A phenylalanine on a strand, flanked by an arginine and an acidic helix, marks the binding site on this target, a DUF4440 domain-containing protein from Bacillaceae. The binder is a nanobody.

Target sequence: MEDLSVHLKELEETLLLKRKKDFEQLLADDFLEFGSSGRVFNKQDQLDTFDETGIHQRSWEYVMSDFHMEKLGEGVALVTFRVFDKHNNRHSLRSSIWKLNNGQWQMFFHQGTITNKSPEL

Starting nanobody: QVQLVETGGGSVQAGDSLTLSCAASERIDDFLVMGWYRQVPGKEREPVAALIIRDDSPNYADSVEGRFTISRDNAKNTMYLRMSSLKPEDTAVYYCAALPPRRSRKRYRYWGQGTQVTVSS

Here is the predicted structure of the unmutated complex.
Amino acid sequence: MEDLSVHLKELEETLLLKRKKDFEQLLADDFLEFGSSGRVFNKQDQLDTFDETGIHQRSWEYVMSDFHMEKLGEGVALVTFRVFDKHNNRHSLRSSIWKLNNGQWQMFFHQGTITNKSPEL
Amino acid sequence: QVQLVETGGGSVQAGDSLTLSCAASERIDDFLVMGWYRQVPGKEREPVAALIIRDDSPNYADSVEGRFTISRDNAKNTMYLRMSSLKPEDTAVYYCAALPPRRSRKRYRYWGQGTQVTVSS
Repeated sequence: MEDLSVHLKELEETLLLKRKKDFEQLLADDFLEFGSSGRVFNKQDQLDTFDETGIHQRSWEYVMSDFHMEKLGEGVALVTFRVFDKHNNRHSLRSSIWKLNNGQWQMFFHQGTITNKSPEL
Repeated sequence: QVQLVETGGGSVQAGDSLTLSCAASERIDDFLVMGWYRQVPGKEREPVAALIIRDDSPNYADSVEGRFTISRDNAKNTMYLRMSSLKPEDTAVYYCAALPPRRSRKRYRYWGQGTQVTVSS
């Protein structure tokens, strides 16, 4: 049996592929994100961004590390991890809350924090 | 309404560098995406570079990857496109574009008036 931690890690990795269809499926309808700019973003903001860039396929530029999952209650989990953006040489610390909705895990909340610190080897 | 003013265009030799500026009438952090498009007479505008505001993520067309850099200066409400290793194929009118959230606009992308870049062999 695949445990929940492995499953949610795979879903987070899927979102790092930066494909609109995955965001449509995996973000909850009431999804909320606190952006590094200090603004709040919703699901429609995310989907509109894909429609406007015309440039995508950046999955090969992201490396996840330090993944941790904690179950907060039935159908609710916190995940935390690091993302290294190889293209921009930039690290961020991430947190997400996932909720189980009608048999499907969906991201309810996300926040990213830019960091100058590299992980210890 | 949002006003965007491009500056910095001109004529240069192949191999030269040039920096375009886009001054915005509103804070850059209030947009979802800001970017650069270019148009050769008789052809459609094509995307060149985009900055996804929520995570300060630059994205580039394959034809300019590694040669162009998009950036911003929030204090000046200005976005930049630094173009290096210019080729005659980069000759075009360059347009700045901005996409605000749906809740603060009529769903239309905003455009500047354009600035000509000409690269001689």

Every structure and binding outcome here is computed rather than measured. Residues are numbered sequentially along each chain, not by an antibody scheme. Each mutant is made from the template, the best nanobody so far.

## P101Y+Y108L

Problem: Does P101Y+Y108L, in CDR3, improve binding, or is it a liability?

Solution: It improves predicted binding and becomes the template. P101 only grazes the target's R39 and D45, whereas Y101 lies against target R39 and F41 and hydrogen-bonds to the V40 backbone. Salt bridges also form from binder D30 to target R39, and from binder R107 to target D45 and D48. Position 108 makes no lasting contact either way, so Y101 is the likelier contributor, but the pair does not isolate it.

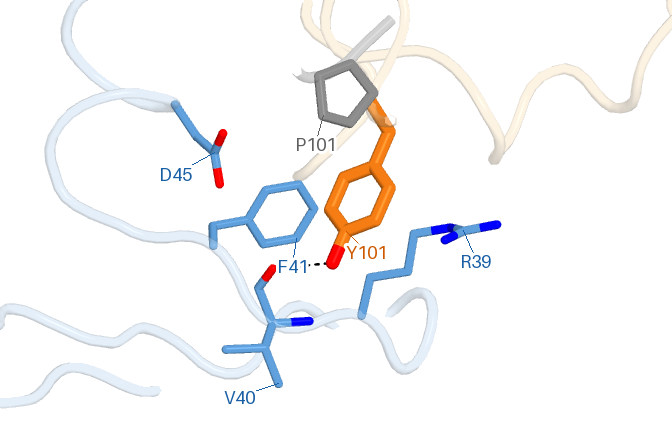
P101Y, with the old side chain gray, the new one orange, and target R39, V40, F41 and D45 blue. Here and below, any dashes link polar atoms that lie close in one sampled model; only those that persist from model to model count as bonds in the text.

## Y101E

Problem: True or false: the Y101E mutant binds less tightly than the template does.

Solution: True, it is predicted to bind far less tightly. Glutamate forms a salt bridge with target R39 but gives up tyrosine's packing against R39 and F41 and its bond to the V40 backbone. Charge pairing seems a poor substitute for covering this strand. The template keeps Y101.

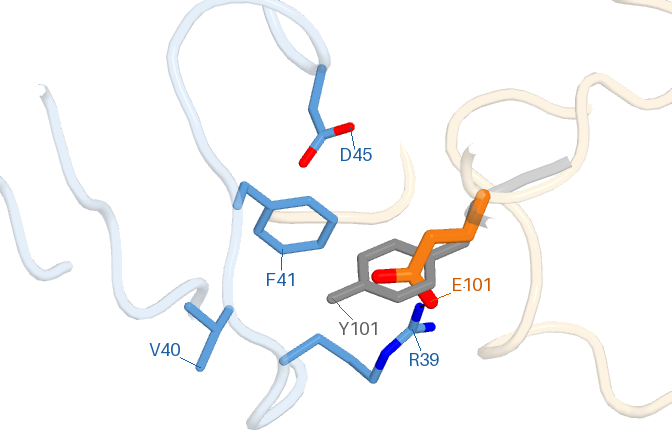
Y101E beside target R39, V40, F41 and D45.

## L99V

Problem: Would dropping L99V, in CDR3, from the panel mean missing a better binder?

Solution: Yes, it is predicted to bind better, and it joins the template. Leucine reaches D48 and E52 on the target helix, while valine touches only E52. Binder L32 shifts from target D45 to D48, and binder Y101 gains packing with target V40, although binder Y37 and A50 lose helix contacts. The smaller side chain may let its neighbors settle more favorably.

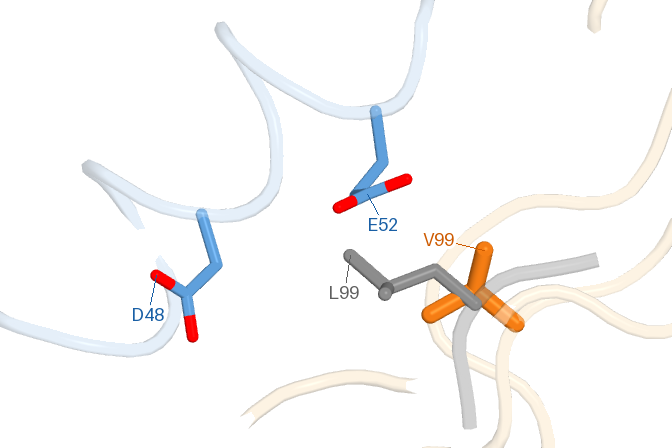
L99V beside target D48 and E52.

## I52H+Y101Q

Problem: Does I52H+Y101Q affect how the nanobody binds?

Solution: It seems to: predicted binding weakens sharply, so the template stands. In CDR2, I52 rests against target T49 and Q57, while histidine only brushes T49 and T53. Q101 keeps the contacts with target F41 and the V40 backbone and hydrogen-bonds to R39 and D45, but no longer packs against R39 or V40. Lost packing at either position could be responsible.

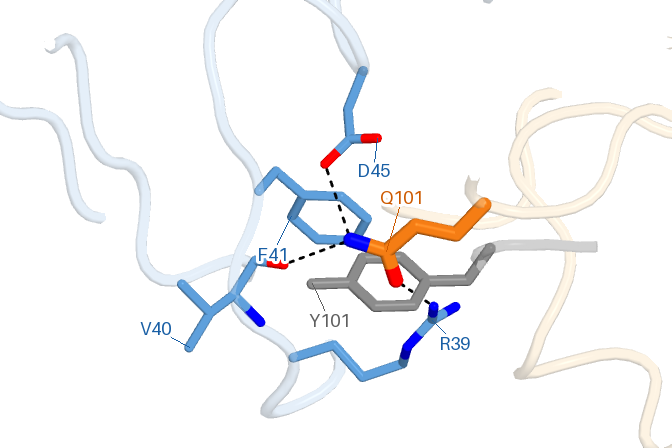
Y101Q beside target R39, V40, F41 and D45.

## K106P

Problem: Does K106P, in CDR3, enhance binding?

Solution: Yes, it enhances modelled binding and is carried forward. Neither lysine nor proline holds a contact with the target, so the contacts do not explain the gain. Proline restricts the backbone and might steady the loop.

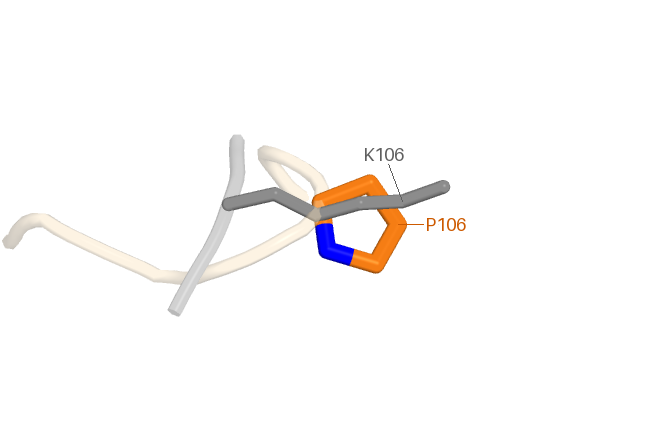
K106P, with no target residue near enough to draw.

## D29K+L32V

Problem: Does D29K+L32V, in CDR1, improve binding, or is it a liability?

Solution: It is predicted to be a serious liability and is set aside. Position 29 trades packing against target S37 for a backbone hydrogen bond to R39. L32 sits against target F41 and D48, whereas the shorter valine merely skims T49. Lost hydrophobic contact and a positive charge near target R39 are both plausible causes, and this mutant cannot separate them.

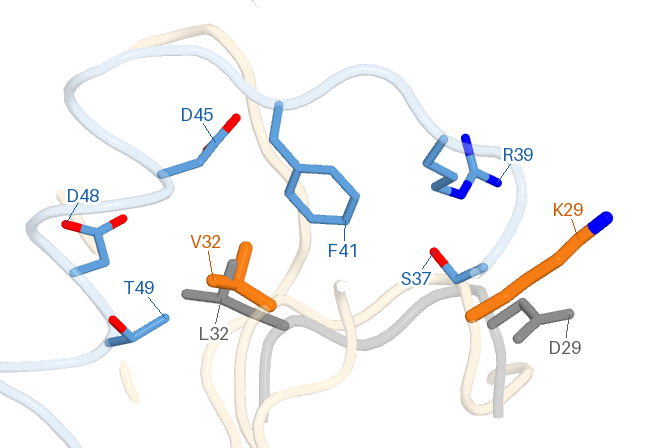
D29K+L32V beside target S37, R39, F41, D45, D48 and T49.

## D55W

Problem: True or false: the CDR2 mutant D55W binds less tightly than the template does.

Solution: True, computed binding is much weaker, and D55 stays. Its backbone hydrogen bond to target R90 gives way to tryptophan packing against target K18, F23 and F50. Next door, binder R54 loses its packing with target E33 and its backbone pairing with S36. The bulky ring may gain its new contacts by pulling the loop out of place.

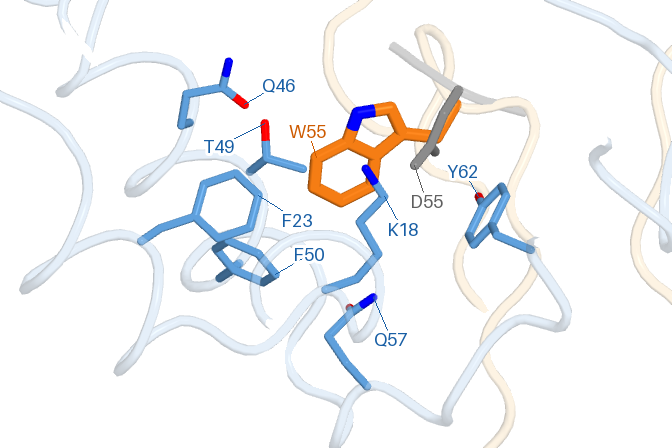
D55W, with the old binder laid onto the new pose, near target K18, F23, Q46 and F50.

## Y101L+R109N

Problem: Would leaving out Y101L+R109N, in CDR3, mean missing a better binder?

Solution: No, predicted binding declines steeply, and the template is unchanged. L101 still lies against target R39 and F41 but loses tyrosine's packing and hydrogen bond with V40. R109 holds target E52 through a salt bridge and a hydrogen bond to its backbone, while asparagine hardly reaches it. Either loss could matter.

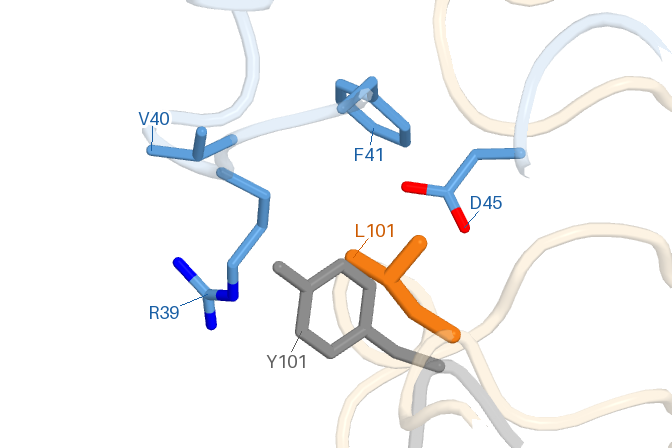
Y101L beside target R39, V40, F41 and D45.

## R54T+D55Y

Problem: Does R54T+D55Y, in CDR2, affect binding?

Solution: It seems to: modelled binding weakens greatly, and neither mutation is kept. R54 lies along target E33, F41 and Q46, with a salt bridge to E33, a hydrogen bond to Q46 and backbone bonds to S36. Threonine retains only the F41 contact. Y55 leaves target R90 to lean on K18 and F23 and hydrogen-bond to Q46. These new contacts apparently cannot replace what the two positions give up.

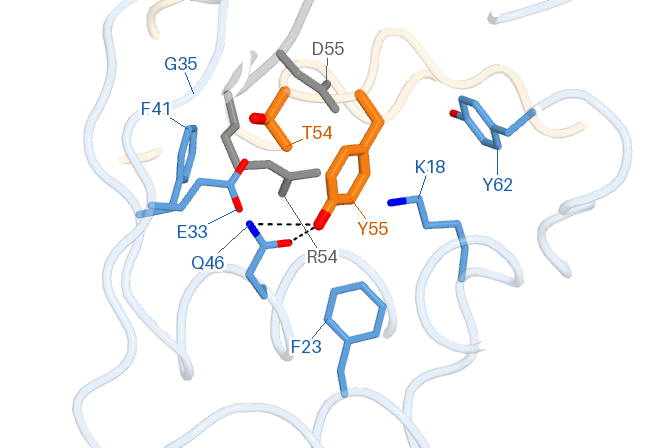
R54T+D55Y beside target K18, F23, E33, F41 and Q46.

## R54F

Problem: Does R54F enhance binding?

Solution: No, it reduces predicted binding, so R54 stays. Phenylalanine keeps the backbone bonds to target S36 and fits against E33, G35, F41, Q46 and T49. It cannot make the E33 salt bridge or the Q46 hydrogen bond, which suggests that arginine's polar tip is worth more here than broader packing.

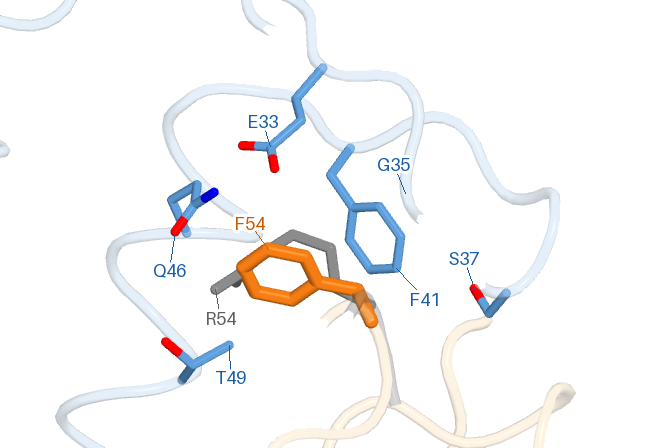
R54F beside target E33, G35, S37, F41, Q46 and T49.

## V99F

Problem: Does V99F improve binding, or is it a liability?

Solution: It is a major predicted liability, and V99 remains. Valine touches only target E52, while phenylalanine also reaches D48, as leucine does. Binder L32 moves from target D48 back to D45. Since both larger residues fare worse than valine, bulk here probably crowds the fit against the helix.

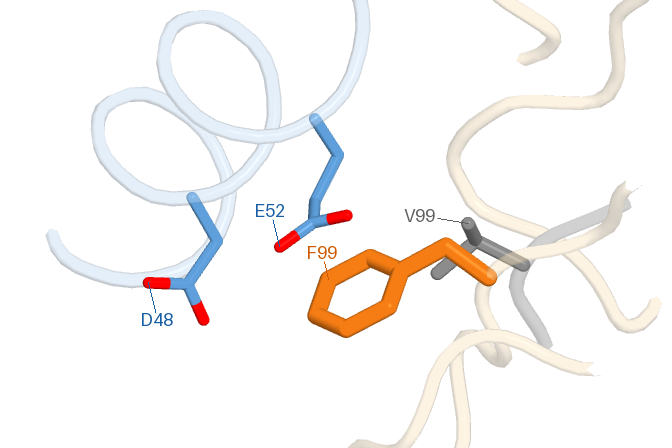
V99F beside target D48 and E52.

## S57I+R107S

Problem: True or false: S57I+R107S binds less tightly than the template does.

Solution: True, it is expected to bind far less tightly and is not kept. In CDR2, S57 has only a glancing contact with target R90, while isoleucine rests on target W60. In CDR3, R107 forms salt bridges with target D45 and D48, and serine loses touch altogether. Losing that charge pairing is a likely cause, though S57I may share the cost.

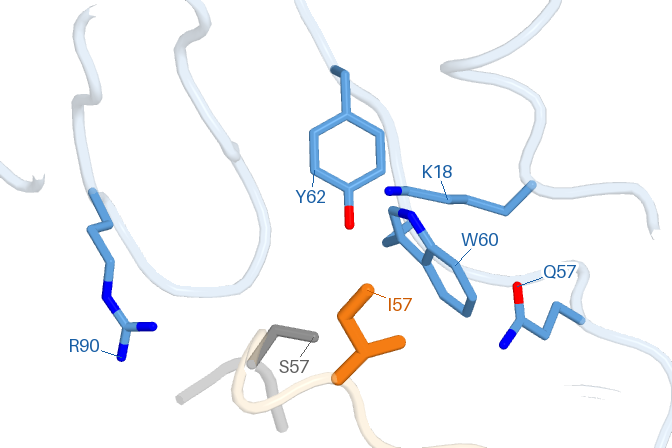
S57I beside target K18, Q57, W60, Y62 and R90.

## R103L

Problem: Would dropping R103L, in CDR3, mean missing a better binder?

Solution: No, predicted binding falls sharply, and the template keeps R103. Arginine forms a salt bridge with target D45, whereas leucine finds no stable partner. No other contact is lost, which points to the value of a positive charge beside this acidic helix.

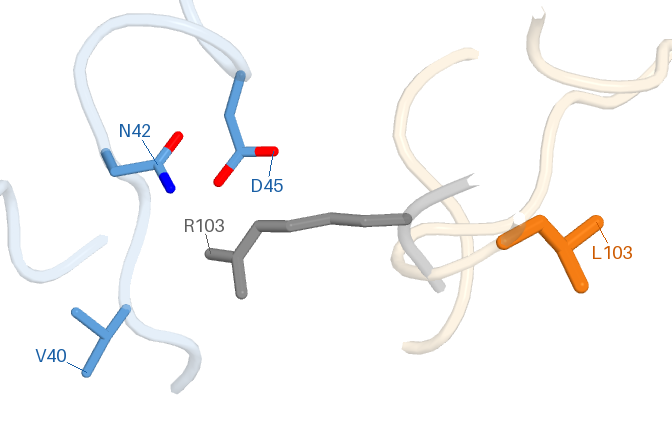
R103L beside target V40, N42 and D45.

## I52S

Problem: Does I52S, in CDR2, affect how the nanobody binds?

Solution: It seems to: computed binding weakens, so I52 stays. Isoleucine presses against target T49, which serine scarcely reaches. Binder D55 gains a salt bridge with target K18, but binder R54, D56 and P58 lose contacts with target S36, R90 and N88, respectively. Isoleucine may both cover T49 and brace the loop.

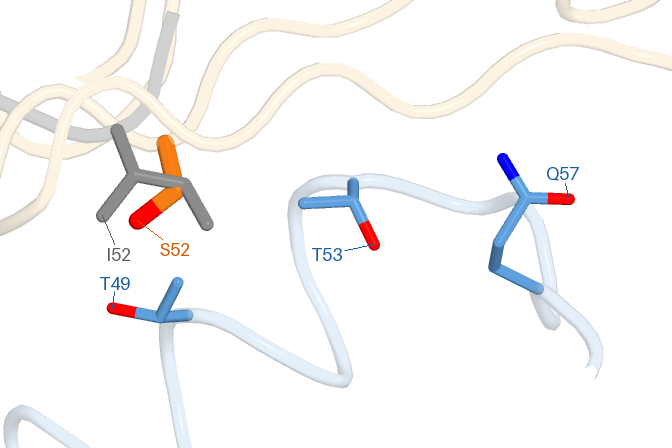
I52S beside target T49, T53 and Q57.

## R109N

Problem: Does R109N on its own enhance binding?

Solution: No, it greatly reduces predicted binding and is set aside. The salt bridge to target E52 and the hydrogen bond to its backbone both disappear, presumably because asparagine is short and uncharged. This mutation could account for the outcome of Y101L+R109N by itself, so the effect of Y101L remains unknown.

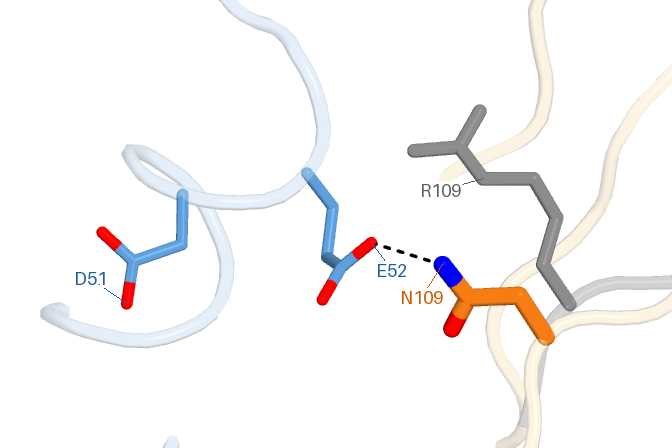
R109N beside target D51 and E52.

## The best design

The best design carries L99V+P101Y+K106P+Y108L. It is predicted to bind far better than the starting nanobody, and its interface is modelled with confidence.

Final sequence: QVQLVETGGGSVQAGDSLTLSCAASERIDDFLVMGWYRQVPGKEREPVAALIIRDDSPNYADSVEGRFTISRDNAKNTMYLRMSSLKPEDTAVYYCAAVPYRRSRPRLRYWGQGTQVTVSS

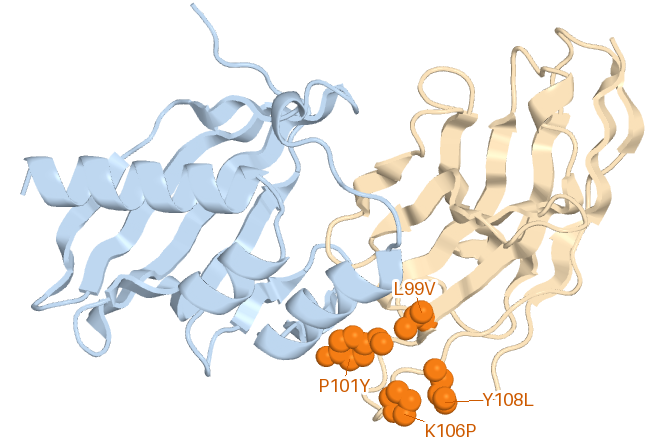
The whole final complex, with the target pale blue, the binder pale orange, and side chains that differ from the start as orange spheres.

## What this target wants

The predictions favor positive charge in CDR3 along the target's acidic helix. Binder R103 pairs with target D45 and binder R109 with target E52, and replacing either alone is very costly. Binder R107, facing target D45 and D48, probably belongs with them, although it changes only in a double mutant.

Around target F41, they favor side chains that combine packing with polar bonds. Tyrosine at binder position 101 covers the target strand from R39 to F41 and bonds to its backbone, while arginine at binder position 54 reaches target E33 and Q46.

Hydrophobic residues do best when sized to fit: valine at binder position 99, isoleucine at 52 and, less certainly, leucine at 32. Proline is favored at 106 without touching the target.

The predictions argue against glutamate at binder position 101, serine at 52, large aromatic rings at 55 or 99, and neutral replacements for the interface arginines. A side chain that touches more of the target can still weaken predicted binding, perhaps by unsettling its neighbors.